A loop glycine, with no side chain to cover its backbone, sat within the binding site on the sulfur carrier protein CysO from the Asgard group. The binder was a nanobody, and both chains are numbered sequentially, not by an antibody scheme. All structures and changes in binding described here were computed, not measured.

Target sequence: MANVEIITFTRIKEIIGKKKFYYEANSIEDLLNSFFEKYGDILKDEILDNDGKIKKHYRIIVNGRNINILDGFRTKLNDGDMVALMPAIAGGN

Starting nanobody: QVQLVESGGGLAQAGGSLRLSCAASGRISSDGAMAWFRQPPGKEREFVAAGFVGIDFTYYADSVKGRFTISRDNAKNTVYLQMNSLKPEDTAVYYCAATNSDNFIEPSDYDYWGQGTQVTVSS

Predicted complex (target, then binder):
Amino acid sequence: MANVEIITFTRIKEIIGKKKFYYEANSIEDLLNSFFEKYGDILKDEILDNDGKIKKHYRIIVNGRNINILDGFRTKLNDGDMVALMPAIAGGN
Amino acid sequence: QVQLVESGGGLAQAGGSLRLSCAASGRISSDGAMAWFRQPPGKEREFVAAGFVGIDFTYYADSVKGRFTISRDNAKNTVYLQMNSLKPEDTAVYYCAATNSDNFIEPSDYDYWGQGTQVTVSS
Repeated sequence: MANVEIITFTRIKEIIGKKKFYYEANSIEDLLNSFFEKYGDILKDEILDNDGKIKKHYRIIVNGRNINILDGFRTKLNDGDMVALMPAIAGGN
Repeated sequence: QVQLVESGGGLAQAGGSLRLSCAASGRISSDGAMAWFRQPPGKEREFVAAGFVGIDFTYYADSVKGRFTISRDNAKNTVYLQMNSLKPEDTAVYYCAATNSDNFIEPSDYDYWGQGTQVTVSS
């Protein structure tokens, strides 16, 4: 089990209740499944579309890289990795 | 089009400080990052730090964590790099860059680049 740092923003932060925390997971899929079990369908519906894909206004970033250029949900996690669950934010300051 | 102009480079002693500025003309989207890269003599450009428009999030290369701070003045459309505890290894041409891409760690992720400003740290 890898111990990774999770960083959340906006609605995802509101649902999870934490901005930055450590979590144990071996992959992005493992992480997300664990989160959905813990935080419920409200989080799942916020992050995933009806096809089970990450919604276009969210990004999952591992050490500065979108998982879309890695192995997607199968992206493996290592101790000390940083995982950011980042929304696209409109420029409305 | 976005144009980026860096300033603030120069010569520093080891242990000293410099502050770089990057003024952007034009607008970067709310999803975009502004970042600093550097190219040490004889080496490839490497990531230094990134900050984001509209999100309170900064990301740093391990080699500069705790010594460098990226910040942003949205009213002036300017990003800064405060460089403290400088080391000879920090000697490089420093580039400001901007992207609307989802990825922000590689030079190829960036669409707009400044001309660079030389930072030289003597021992």

At the start, the nanobody's CDR3 residues 102 to 106 lay against that glycine, target Gly64, and the flanking target Arg59, Arg65 and Asn66. Its CDR2 covered a hydrophobic patch formed by target Phe9, Met82 and Met86.

The first variant had histidine in place of Phe57 and alanine in place of Phe104. Predicted verdict: impaired binder. Phe57 had packed against target Phe9, Met82 and Met86, while Phe104 had rested on target Ile61 and Gly64, sharing a backbone hydrogen bond with the glycine. The variant could not be placed reliably, perhaps because both loops lost nonpolar surface.

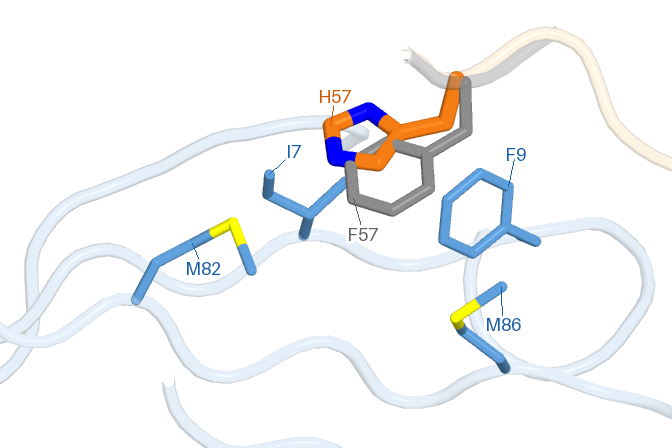
Histidine in place of Phe57, overlaid on the earlier pose by target Phe9, Met82 and Met86, with the old side chain gray, the new orange and the target blue. The close-ups each come from a single predicted structure, whose polar contacts are dashed; the text goes by what most predictions agree on, which may be fewer bonds.

The model said that isoleucine in place of Tyr59 weakened the interface. The tyrosine had lain against target Asn63 and Met82, and no dependable pose emerged without it. A branched side chain may have been a poor stand-in for a flat ring.

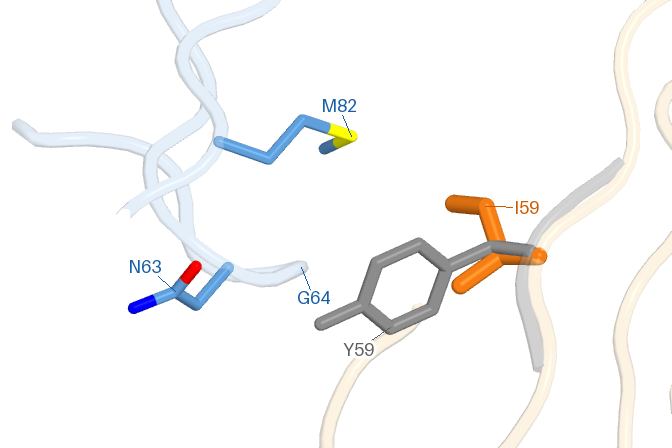
Isoleucine in place of Tyr59, overlaid on the earlier pose near target Asn63, Gly64 and Met82.

With methionine in place of Gly54 and isoleucine in place of Phe57, predicted binding trailed far behind the running best. Gly54 had made no steady contact, and the variant's pose was uncertain. Isoleucine may have covered too little of the hydrophobic patch, or replacing glycine may have strained the loop.

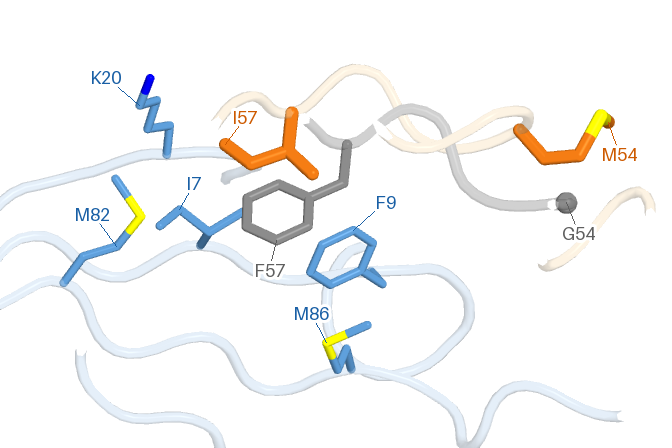
Methionine in place of Gly54 and isoleucine in place of Phe57, near target Phe9, Met82 and Met86.

According to the structural model, serine in place of Asp31 with arginine in place of Ser101 left binding about the same. Asp31 had only grazed the target, whereas Ser31 hydrogen-bonded to target Arg59 and Ala88 and packed against Ile89. Position 101 barely reached Arg59 either way. Binder Asp102 gained a backbone hydrogen bond to that arginine but lost its bond to target Asn66, and Phe104 lost its bond to target Gly64, so gains and losses may have cancelled.

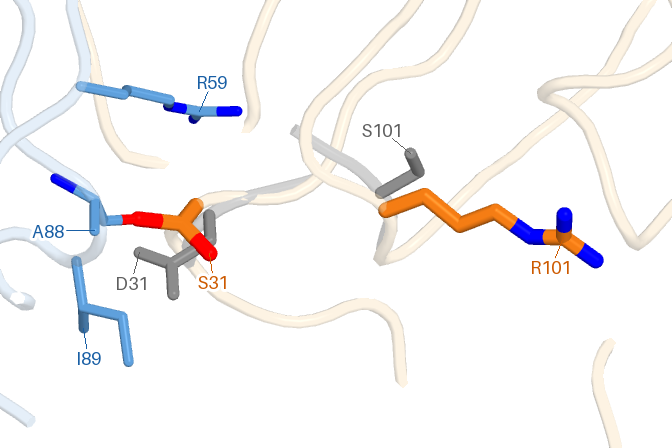
Serine in place of Asp31 and arginine in place of Ser101, with target Arg59, Ala88 and Ile89.

Swapped into the running best, isoleucine in place of Ser30 and histidine in place of Tyr59 hardly altered predicted binding. Position 30 had no steady contact before or after. His59 gave up target Asn63 but kept Met82, suggesting that a smaller ring could serve where isoleucine had not.

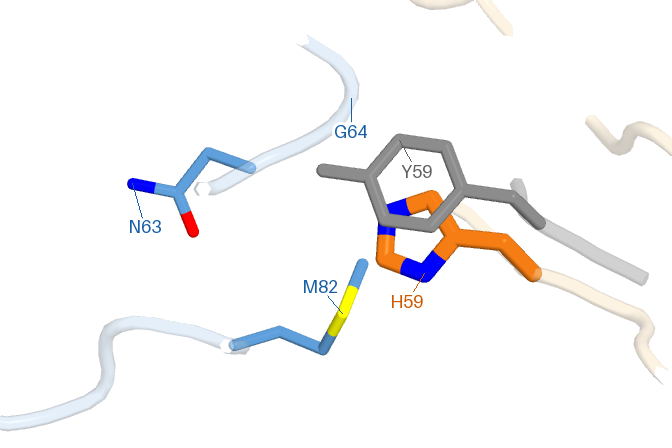
Histidine in place of Tyr59, beside target Asn63, Gly64 and Met82.

Aspartate in place of Phe52 with histidine in place of Phe57 made for a far worse predicted binder. Both phenylalanines had packed against target Met86, and no trustworthy pose remained. Burying a charge and a polar ring against this patch would probably be costly.

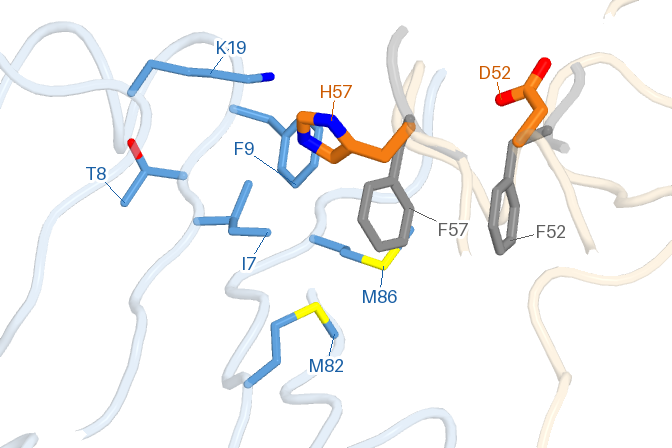
Aspartate in place of Phe52 and histidine in place of Phe57, overlaid on the earlier pose near target Phe9, Met82 and Met86.

Next came serine in place of Asp31 alone. Predicted verdict: equivalent binder. Where aspartate had brushed target Arg59, Ala88 and Ile89, serine packed against Ile89, and binder Asp102 again gained a backbone hydrogen bond to Arg59. The charge at 31 seemed dispensable, and the starting design remained the running best.

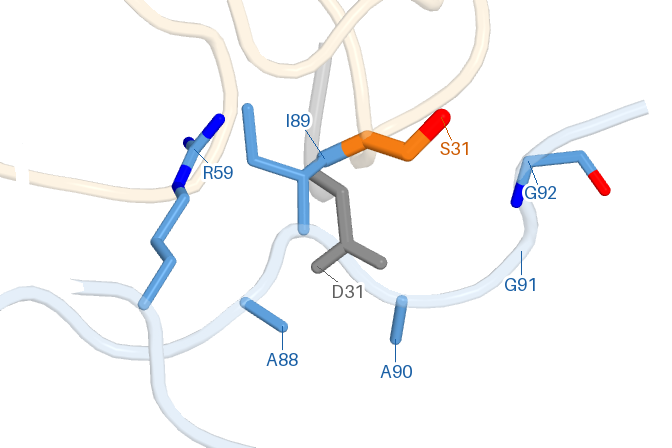
Serine in place of Asp31, near target Arg59, Ala88 and Ile89.

The model said that glutamine in place of Asp31 with tyrosine in place of Asn103 greatly weakened the interface. Asn103 had hydrogen-bonded to the backbone of target Asn66 and packed against helical Ile69. The variant had no reliable pose. A bulky ring might not fit where the small amide had, though the glutamine could not be cleared of blame.

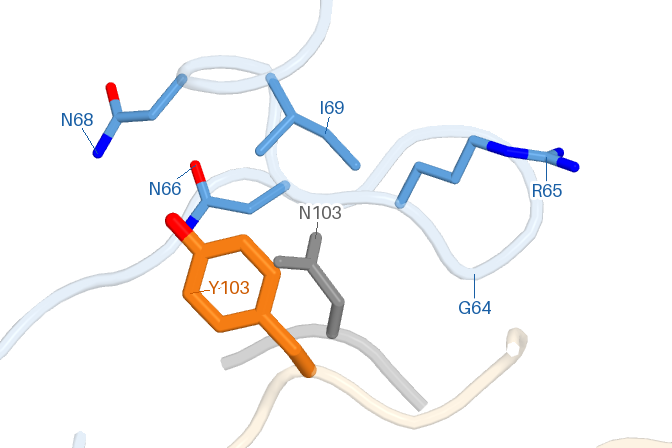
Tyrosine in place of Asn103, overlaid on the earlier pose near target Arg65, Asn66 and Ile69.

With threonine in place of Asp102 and methionine in place of Phe104, computed binding fell well short of the running best. Asp102 had formed a salt bridge with target Arg59 and a hydrogen bond with Asn66. Neutral threonine cannot form that bridge, and methionine lacks the flat face that had covered target Gly64. Either loss could explain why no convincing pose was found.

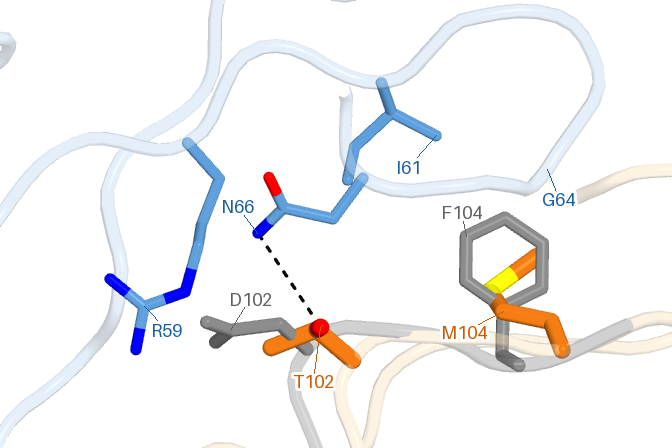
Threonine in place of Asp102 and methionine in place of Phe104, with target Arg59, Ile61, Gly64 and Asn66.

According to the structural model, leucine in place of Ile55 increased binding. Isoleucine had packed only against target Phe9, while leucine also reached Pro87. Moving the branch one carbon outward apparently suited this nonpolar surface. The variant became the running best.

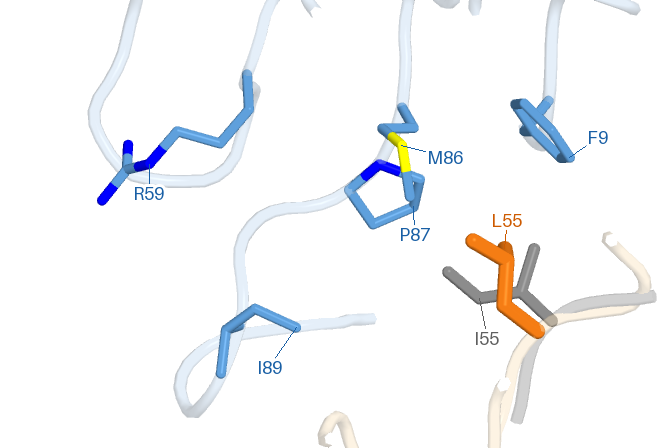
Leucine in place of Ile55, near target Phe9, Met86 and Pro87.

Swapped into that design, tryptophan in place of Asp56 and serine in place of Phe104 severely impaired predicted binding. Asp56 had only skimmed target Phe9 and Lys19, and the new pose was unresolved. Serine could hardly cover target Ile61 as the ring had, but crowding by tryptophan was also possible.

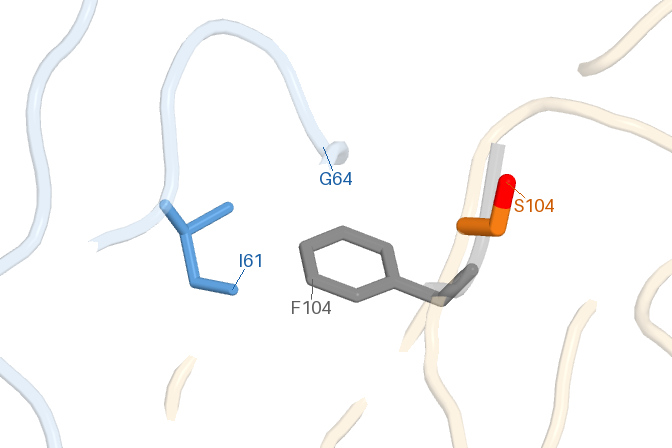
Serine in place of Phe104, overlaid on the earlier pose beside target Ile61 and Gly64.

Aspartate in place of both Ile105 and Glu106 made for a much worse binder in the prediction. Ile105 had packed against target Gly64 and Arg65, and Glu106 had formed a salt bridge with that arginine. No firm pose emerged, possibly because a carboxylate could not replace the isoleucine's nonpolar packing.

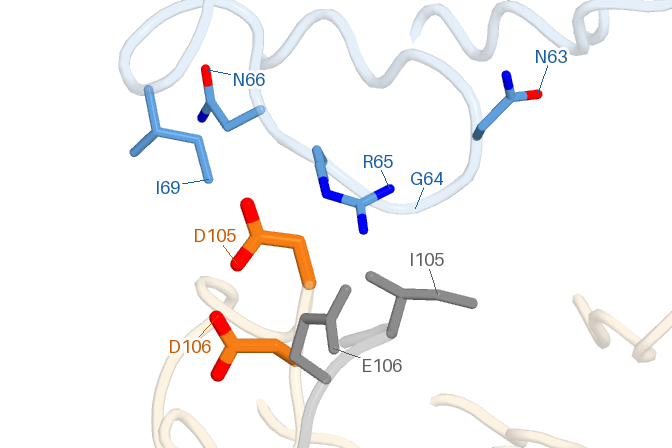
Aspartate in place of Ile105 and Glu106, overlaid on the earlier pose near target Gly64 and Arg65.

Proline in place of Ile105 followed. Predicted verdict: badly impaired binder. The packing against target Gly64 and Arg65 gave way to an uncertain pose. Proline offers less reach and restricts the backbone, which may have disturbed the neighbouring hydrogen bond from binder Phe104.

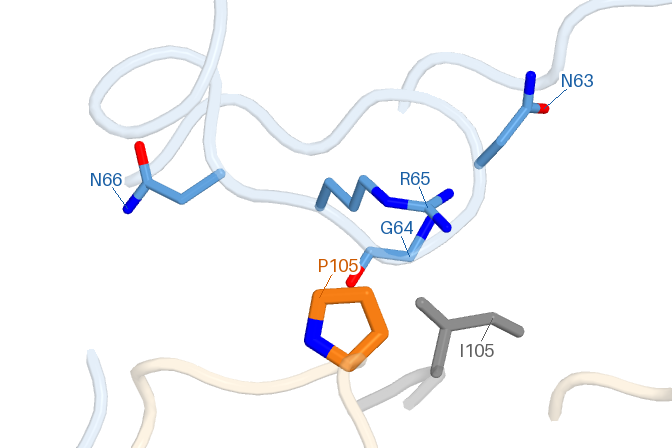
Proline in place of Ile105, overlaid on the earlier pose near target Gly64, Arg65 and Asn66.

The model said that serine in place of Asp31 with methionine in place of Asn100 strengthened the interface. In the running best, Asp31 had packed against target Ile89 and Asn100 had grazed it. Now Ser31 just brushed target Ile89 and Gly91, and Met100 the terminal Gly92 and Asn93. Such light contacts did not explain the gain. Serine's earlier neutrality hinted at the methionine, but that was in a different background. Both were carried forward.

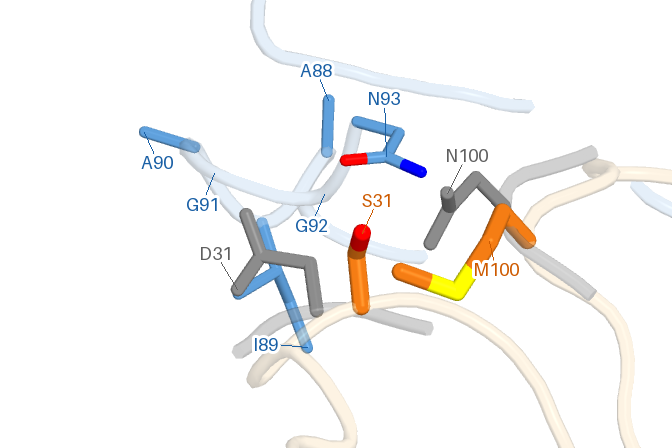
Serine in place of Asp31 and methionine in place of Asn100, along target Ala88 to Asn93.

With tyrosine in place of Met34 and aspartate in place of Glu106, predicted binding surpassed that of the running best. Position 34 made no steady contact either way, and Asp106 kept the salt bridge to target Arg65, so the contacts left the improvement unexplained. Both substitutions were kept. The result also pointed to position 105 as the likelier problem in the earlier double-aspartate variant.

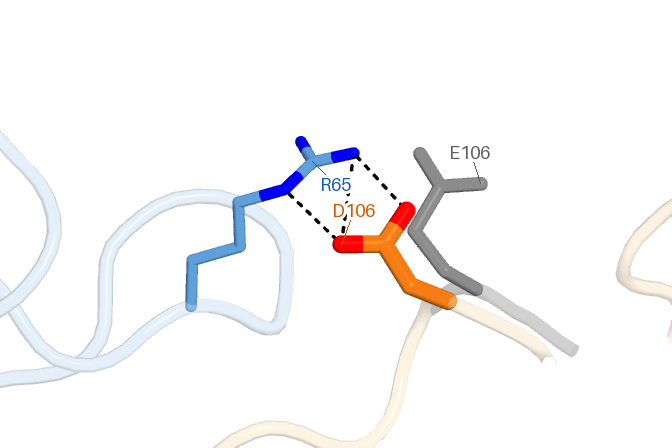
Aspartate in place of Glu106, beside target Arg65.

According to the structural model, valine in place of Gly32 with methionine in place of Leu55 decreased binding. Gly32 had lightly touched target Ile89 and Ala90, and valine grazed only Ile89. Met55 kept target Phe9 but traded Pro87 for Met86. That fitted a benefit from reaching Pro87, although valine may also have constrained CDR1.

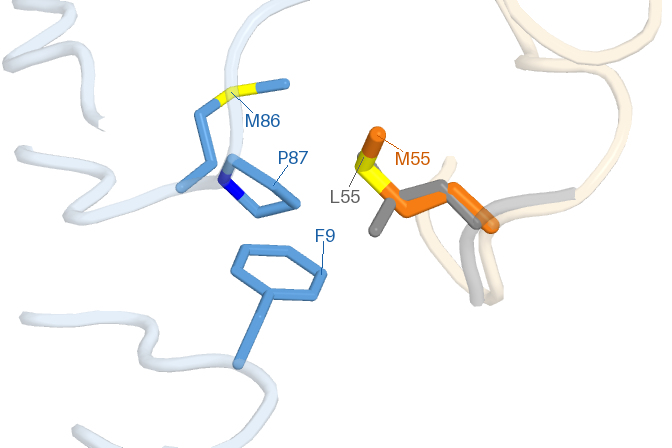
Methionine in place of Leu55, with target Phe9, Met86 and Pro87.

Swapped into the running best, valine in place of Ser31 and aspartate in place of Phe57 sharply impaired computed binding, leaving no credible pose. Ser31 had scarcely touched target Ala90, whereas Phe57 had packed against target Ile7, Phe9, Met82 and Met86. A charge amid those nonpolar residues seemed the likelier cause.

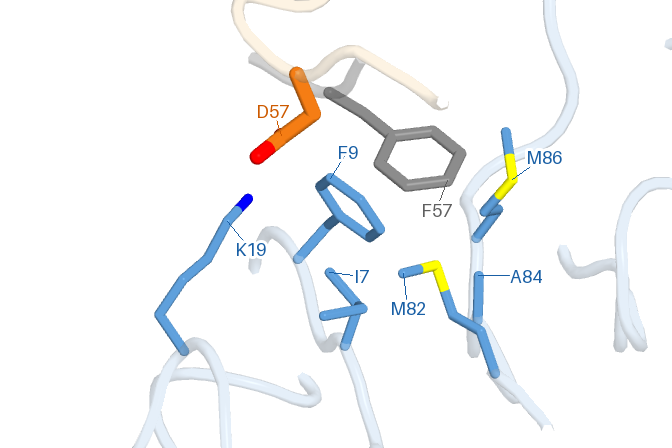
Aspartate in place of Phe57, overlaid on the earlier pose among target Ile7, Phe9, Met82 and Met86.

Proline in place of Phe104 made for a far worse predicted binder, with no settled pose. Proline has neither an aromatic face to lay on target Ile61 and Gly64 nor a backbone NH to donate, so both the packing and the hydrogen bond were plausibly lost.

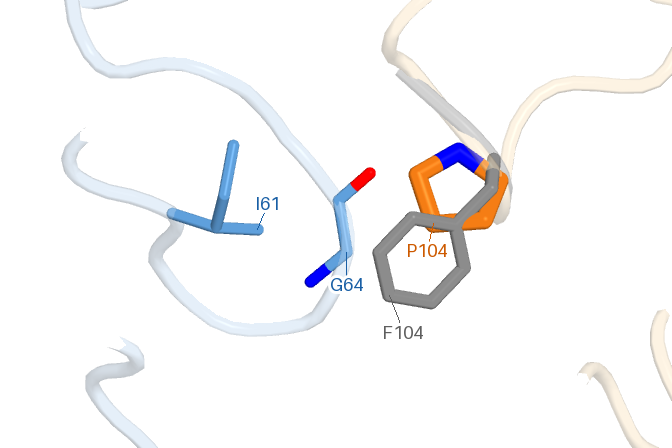
Proline in place of Phe104, overlaid on the earlier pose beside target Ile61 and Gly64.

The overall best design carried Ser31, Tyr34, Leu55, Met100 and Asp106. It was predicted to bind far better than the start, with moderate confidence in the interface. In its model, Met100 packed against target Ala90, Phe52 also reached target Ile89, and the backbone of Asp56 hydrogen-bonded to target Lys19.

Final nanobody: QVQLVESGGGLAQAGGSLRLSCAASGRISSSGAYAWFRQPPGKEREFVAAGFVGLDFTYYADSVKGRFTISRDNAKNTVYLQMNSLKPEDTAVYYCAATMSDNFIDPSDYDYWGQGTQVTVSS

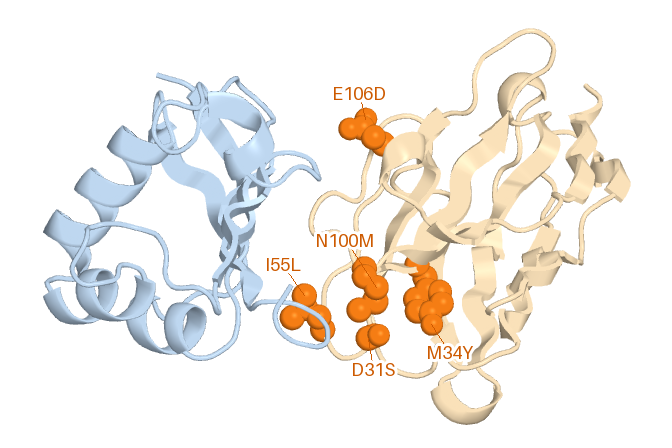
The whole final complex, with the target pale blue, the binder pale orange and side chains that differ from the start as orange spheres.

For this target, the predictions favored nonpolar cover over its Phe9, Met82 and Met86 patch: phenylalanines at binder positions 52 and 57, leucine at 55 reaching target Pro87, and a ring at 59. Around target Gly64, they favored Phe104 with its backbone hydrogen bond, Ile105 for packing and the small amide of Asn103. Acidic side chains at binder 102 and 106 paired with target Arg59 and Arg65, with either acid serving at 106. The predictions argued against proline at 104 or 105. They also disfavored polar or smaller replacements at 52, 57 and 104, aspartate at 105, bulk at 103 and loss of the charge at 102, although each of these was tested only alongside another substitution.